# Interface edits in a minibinder against MecI

The starting design was a 64-residue, three-helix minibinder modelled against the methicillin resistance regulatory protein MecI from Pirellulaceae. All structures and binding outcomes here were predicted, and none was tested experimentally.

Target: MPKKKTGKTPNPIPTIGAEEMAIFQFIQQKSAATVREVADHFADHGKARTTVLTVMDRLRSKGLLSRKKVGASFQYQPCVEPSVVIQSMVKDFVRRVLGGSISPFTAYMSQSGEMTESEIQELKKVVAELEQKQIDSKANS

Starting binder: MSFDEYERFRDEVLSKGGSRVAMRKLLKYLRAVRDGEVLSEEERREFEYILFIVEEEYEERARQ

Folding the sequences together gives this model.
């Protein structure tokens, strides 16, 4: 009967976009960074400092970064382990493949000659095996 | 891998021919995860980018 007091179940790692990925990976590599440090690094790629700040705060709200005040500025650092990030992304990918949602993409790759039929079948096999490992892991928890 | 090298890789994947390289690497990394292998920092960043690109392409095609 009550069907909404919890509007969402927290996902360990939410989906992130291309700009977020690039900035997150840079901060991971540095272990910590200020907005200025990130903006200086990406200046040659046309990103304004205000855009960098917005993306870094979005990563923080998504639970991927935390920040602390160091002097007059905030220093942002990762707050999830890299292995957790990659496992979550694989889990999302497996879910999309098993839902049949990748078929238009794989059909295009097959028609264009980008993937052979054998490679497509191997992809589906590996995904099914990964999905089975996730089910077994859940059963043992 | 430097950031410039990483961006060239992304551009290659989004253009002709690079999709084949990206898909073969996708299979390599998925097998590594299946087998419990630990990826290097460079391999992890590459794999994350490949997963993102494939997922973005899929979402675009599914909506259009």
């Amino acid at each position: 009967m009550p069907k909404k007091k919890t509007g969402k179940t927290p996902n360990p790692i939410p989906t992130i976009g291309a700009e977020e990925m690039a900035i997150f990976q840079f901060i991971q590599q540095k272990s910590a960074a200020t907005v200025r440090e990130v903006a200086d690094h990406f200046a040659d790629h046309g990103k304004a400092r205000t855009t960098v700040l917005t993306v870094m705060d979005r990563l923080r709200s998504k639970g991927l970064l935390s920040r602390k005040k160091v002097g007059a500025s905030f220093q942002y650092q990762p707050c999830v382990e890299p292995s957790v990030v990659i496992q979550s992304m694989v889990k999302d990918f497996v879910r999309r493949v098993l839902g049949g949602s990748i078929s238009p993409f794989t059909a295009y790759m097959s028609q264009s000659g980008e993937m052979t039929e054998s490679e497509i079948q191997e992809l589906k096999k590996v995904v099914a095996e990964l999905e089975q490992k996730q089910i077994d892991s859940k059963a043992n928890s | 891998m430097s950031f410039d090298e990483y961006e060239r890789f992304r551009d290659e994947v989004l253009s002709k021919g690079g999709s084949r390289v990206a898909m073969r690497k996708l299979l390599k990394y998925l097998r590594a995860v299946r087998d419990g292998e630990v990826l290097s920092e460079e391999e992890r960043r590459e794999f994350e980018y490949i997963l993102f690109i494939v997922e973005e392409e899929y979402e675009e095609r599914a909506r259009q």

Binder helix 2 lay along the target's C-terminal region, with salt bridges to E119, E122 and E129. Helix 3 covered hydrophobic target residues I86, M89, V90 and F93, while helix 1 made contact only through binder F3. Each mutant was built from the best design so far, called the parent.

## R20K and R61K

Binder R20 contacted target E114, and binder R61 lay against target Y108. With both changed to lysine, the predicted grip was unchanged and the parent stayed. Both lysines kept those contacts, suggesting that either long, basic side chain could serve.

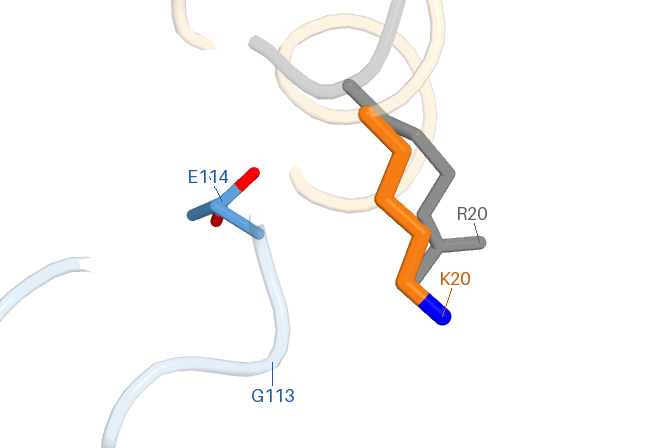
R20K beside target G113 and E114, with the old side chain gray, the new one orange and target residues blue. Throughout, dashed lines are the polar contacts of just the one model drawn; some don't hold up in repeat predictions, and the text doesn't count them.

## R34N

Binder R34 formed a salt bridge with target E129 and touched L130 and K133. The R34N variant was predicted to bind about as well and was not adopted. Asparagine hydrogen-bonded to E129 and K133, perhaps offsetting the lost charge pair.

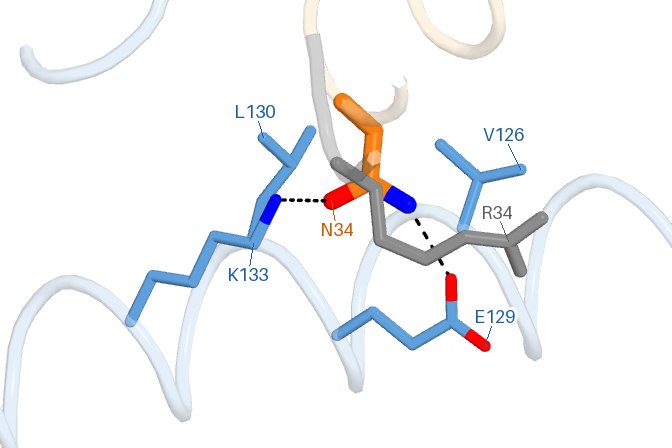
R34N with target E129, L130 and K133.

## F47M and Y49F

In helix 3, F47 rested on target I86 and V90, and Y49 on target M21. Computed affinity showed no real departure from the parent, which was retained. M47 lost V90 while F49 added target A22 and Q25, so the effects may have cancelled.

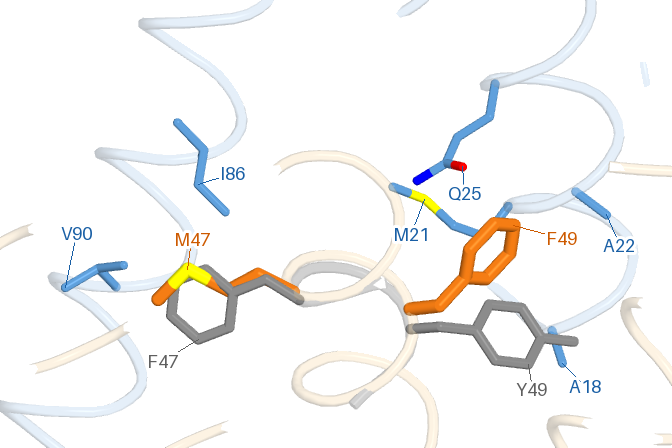
F47M and Y49F with target M21, A22, Q25, I86 and V90.

## Y6L and Y49F

Y6 in helix 1 had no steady target contact, while binder Y49 touched target M21. The pair was predicted to enhance affinity and was carried forward. L6 reached target A18, and F49 added Q25. More hydrophobic side chains may have suited this target helix, although neither edit was tested alone.

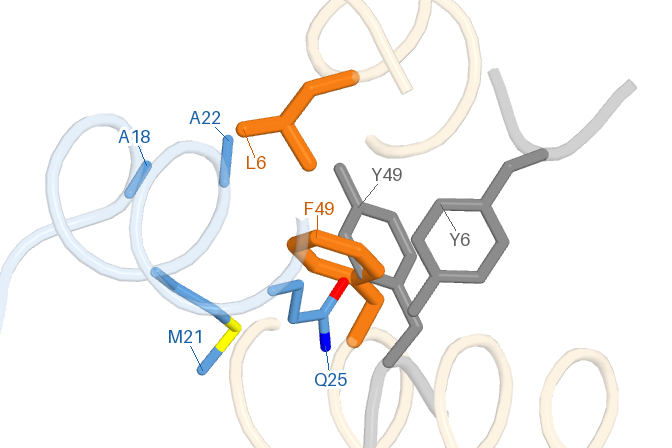
Y6L and Y49F with target A18, M21, A22 and Q25.

## M23I

M23 in helix 2 sat among target F105, M109 and M115. In the model, the mutant was likely on par with the parent, which stayed. Isoleucine lost F105 but kept both methionines, apparently enough hydrophobic contact here.

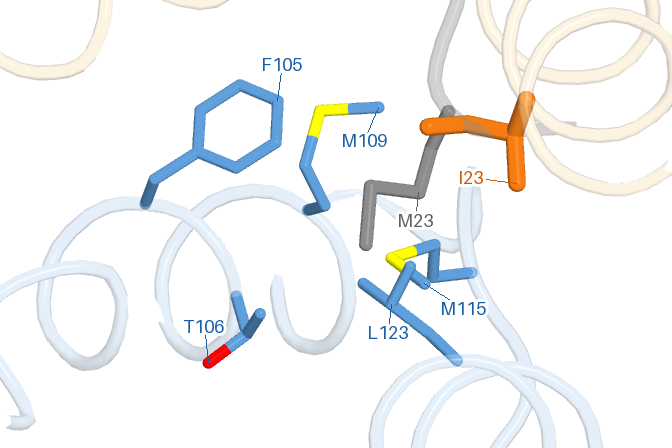
M23I with target F105, M109 and M115.

## F52A

F52 in helix 3 pressed against target G17, A18 and M21. F52A was classed as strongly affinity-enhancing in the prediction and became the parent. Alanine still touched G17 and M21, while binder F3 moved onto target Q25, F26 and Q29. Removing a bulky ring near the target backbone probably let the binder settle more favorably.

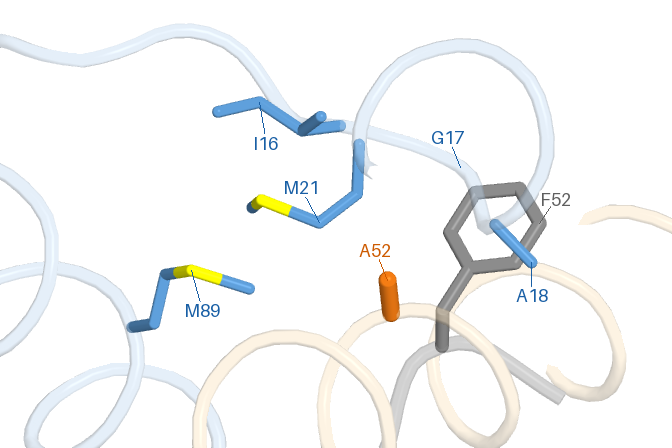
F52A with target G17, A18 and M21.

## L6Y

Binder L6, now against target Q25, was changed back to tyrosine. The modelled grip stayed as it was, and leucine was retained. Tyrosine kept the contact and added a hydrogen bond to Q25, so leucine did not appear essential in this background.

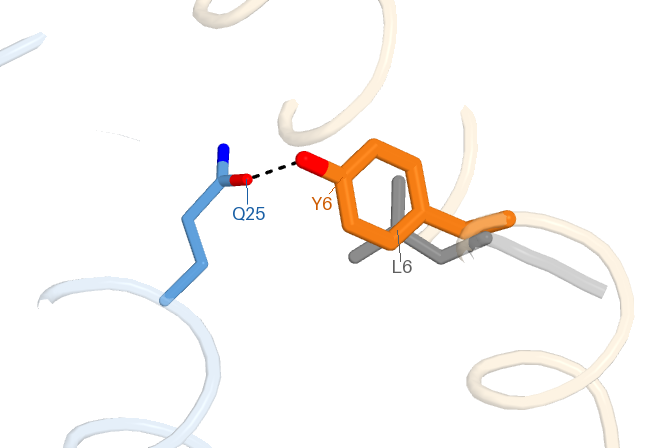
L6Y beside target Q25.

## F3M and E55A

Binder F3 touched target Q25, F26, Q29 and H41, while E55 in helix 3 touched target T15 and formed a salt bridge with R96. The variant was predicted to bind better and became the parent. M3 kept F26 and Q29, and A55 only grazed T15. These reduced contacts did not explain the gain, and neither edit could be credited alone.

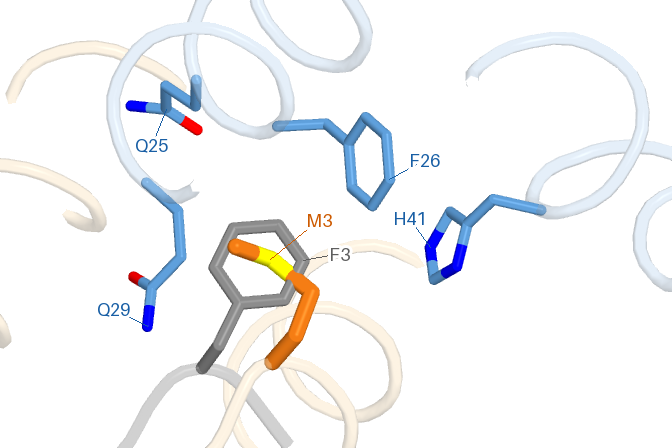
F3M with target Q25, F26, Q29 and H41.

## L27I and E48Q

L27 in helix 2 touched target L123. E48 in helix 3 lay against target M21, I86 and M89 and hydrogen-bonded to Q25. Computed affinity declined, and the pair was dropped. Both new residues kept those contacts, leaving the cause unclear. Lost charge or a β-branched residue within a helix may have contributed.

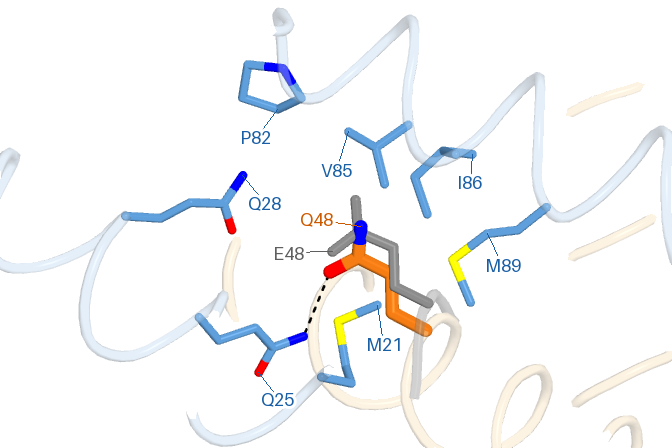
E48Q with target M21, Q25, I86 and M89.

## L30M

L30 in helix 2 bridged target F93 and L130. The edit was predicted to reduce affinity and was discarded. Methionine touched target V90 instead, suggesting that leucine's branched shape better fitted the space between the two target helices.

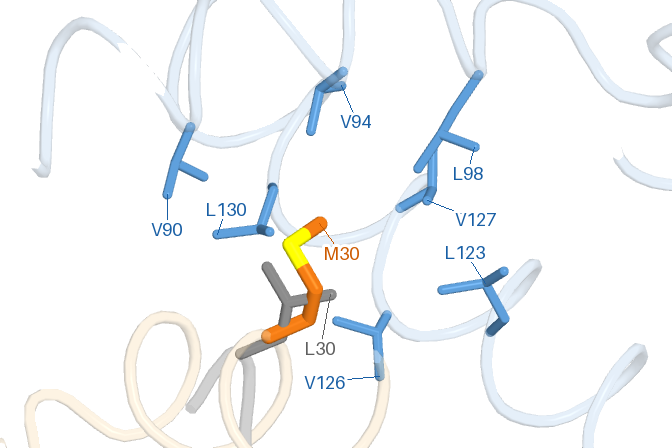
L30M with target V90, V126 and L130.

## F47I and E48W

Binder F47 covered target I86 and V90, and neighboring E48 hydrogen-bonded to target Q25. The mutant was modelled as likely far looser than the parent and was set aside. I47 lost V90, W48 lost the hydrogen bond, and the binder shifted, possibly to accommodate the large indole ring.

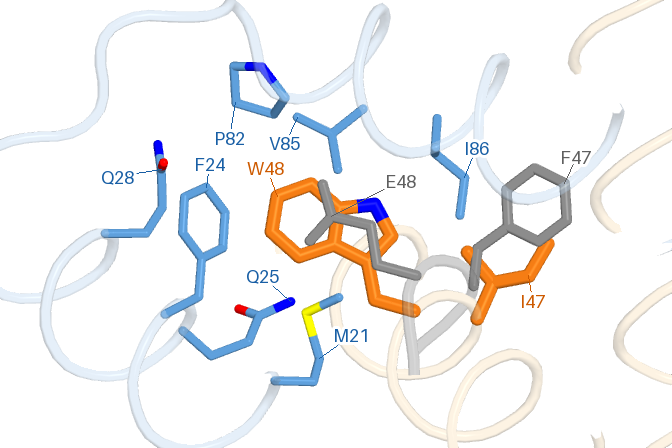
F47I and E48W with target M21, Q25, P82 and I86.

## R44F and E48H

R44 in helix 3 lay on target P82 and I86, one turn from binder E48 and its bond to target Q25. The prediction classed the pair as strongly affinity-reducing, and the parent stayed. The binder repositioned, with F44 against target G17, A18, M21, I86 and M89, and H48 touching only M89. The new rings may have favored a poorer placement.

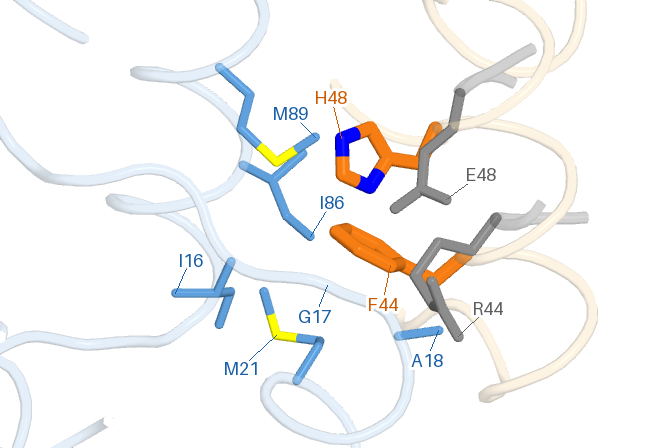
R44F and E48H with target G17, A18, M21, I86 and M89, the old binder overlaid on the new pose.

## L6N and G17S

Binder L6 touched target Q25, and binder G17, in a loop, brushed target S112. Editing both loosened the predicted grip, so neither was kept. N6 scarcely reached Q25, S17 had no steady contact, and binder E7 and R10 lost hydrogen bonds to the target. Helix 1 may have been less well seated.

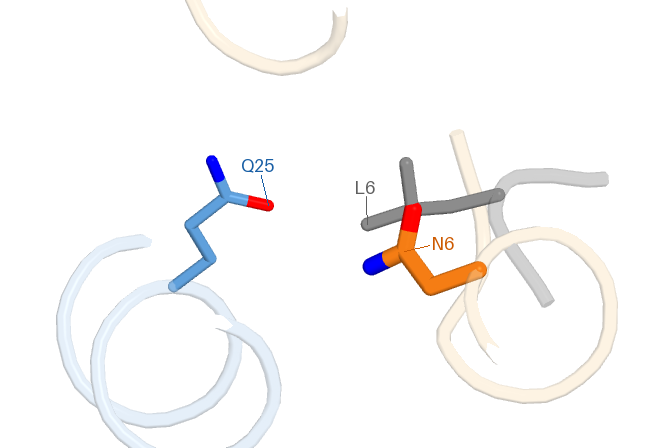
L6N beside target Q25, the old binder overlaid on the new pose.

## F9I

F9 in helix 1 had no steady target contact. The F9I variant was predicted to bind far worse and was dropped. Isoleucine made no steady contact either, but binder M3, E7 and R10 lost contacts with target Q29, H41 and A22, respectively. The ring probably helped position helix 1 from within the binder.

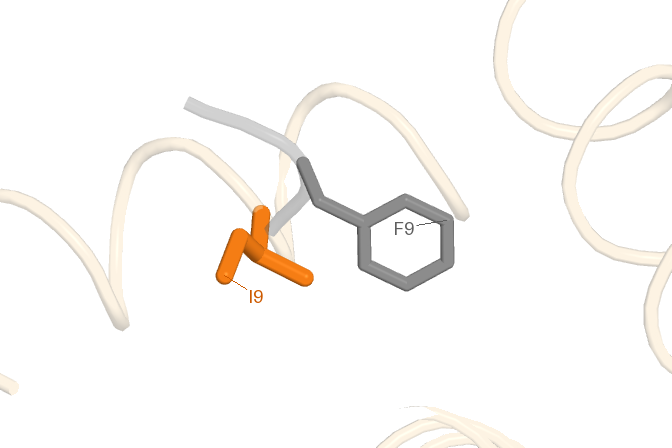
F9I, the old binder overlaid on the new pose, with no target residue close enough to draw.

## G17Q and E48H

Binder G17 skimmed target S112, and binder E48 hydrogen-bonded to target Q25. Computed affinity fell far below that of the parent, which was retained. Q17 found no steady partner, H48 kept the hydrophobic contacts but lost Q25, and the binder moved. Losing either that bond or the flexible loop glycine could have been responsible.

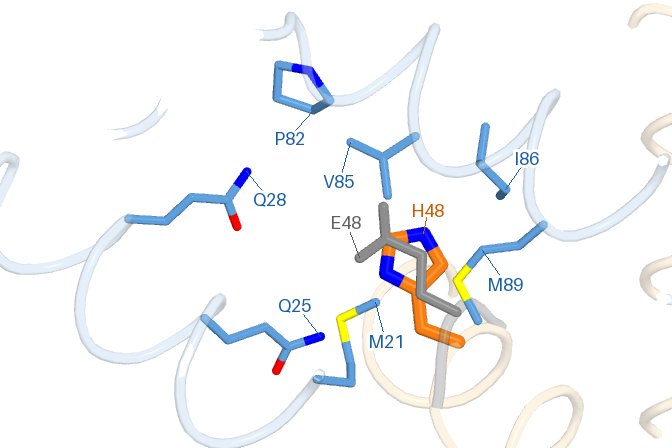
E48H with target M21, Q25, I86 and M89.

## R10S and R34L

Binder R10 touched target A22 and hydrogen-bonded to Q25, while binder R34 paired with target E129. The edits were predicted to reduce affinity and were discarded. S10 lost both contacts, and L34 kept its neighbors without the salt bridge. Since R34N had tolerated losing that bridge, R10S was a plausible cause, although leucine also lacked asparagine's side-chain hydrogen bonds.

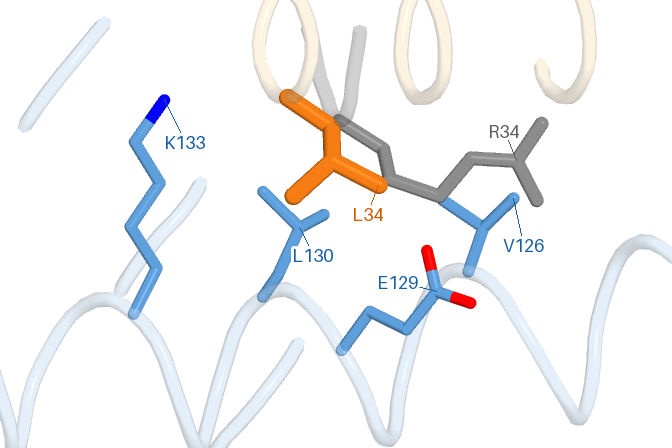
R34L with target E129, L130 and K133.

## L27P and R31Q

In helix 2, L27 touched target L123, while R31 paired with target E122 and lay on V126. The mutant was expected to bind far more loosely and was not adopted. The binder shifted, leaving P27 on target E119 and Q31 hardly reaching E122. Proline likely distorted the helix, and the lost salt bridge may have added to the cost.

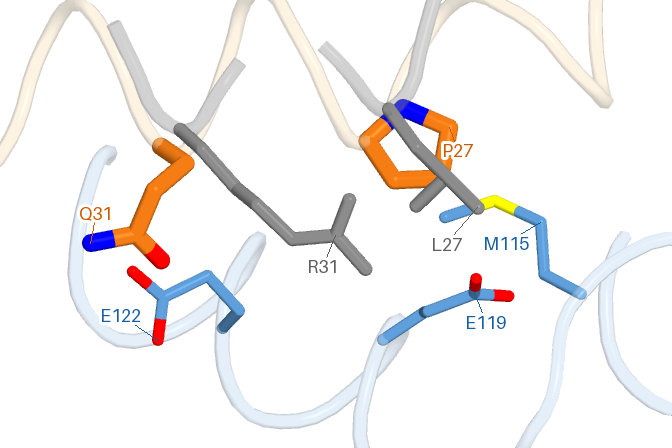
L27P and R31Q with target M115, E119 and E122, the old binder overlaid on the new pose.

## Y6L, Y49F, F52A, F3M and E55A together

The best design carried these five edits. It was predicted to bind far better than the starting design, with a confidently modelled interface.

Final binder: MSMDELERFRDEVLSKGGSRVAMRKLLKYLRAVRDGEVLSEEERREFEFILAIVAEEYEERARQ

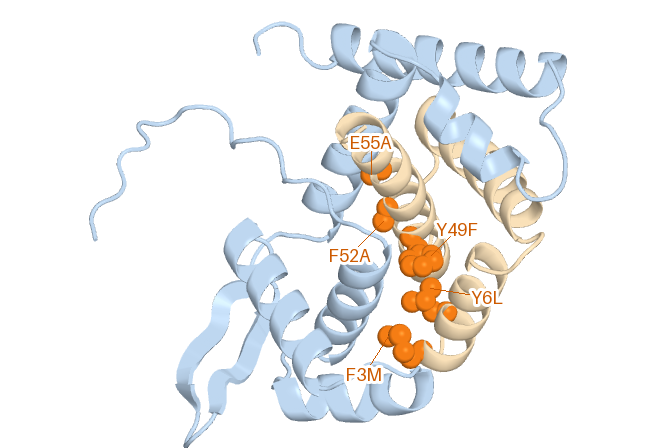
The final complex, with the target pale blue, the binder pale orange and side chains that differ from the start as orange spheres.

The predictions favored a hydrophobic center, with binder L30, F47 and L51 against target I86, M89, V90, F93 and L130, and methionine or isoleucine at binder position 23. The clearest gain came from a small side chain, alanine, at position 52, facing target G17 and M21. Binder M3, L6, F49 and A55 were favored in paired edits, although tyrosine later served equally at position 6.

Around that center, the favored design kept binder E48 and R10 bonded to target Q25, and binder R31 paired with target E122. Position 34 accepted arginine or asparagine opposite target E129, and positions 20 and 61 tolerated lysine.

The predictions argued against methionine at binder position 30 and isoleucine in place of F9, despite that ring's lack of steady target contact. On the weaker evidence of paired edits, they also disfavored replacing binder E48 or G17, placing short polar residues at positions 6 and 10, and putting proline in helix 2.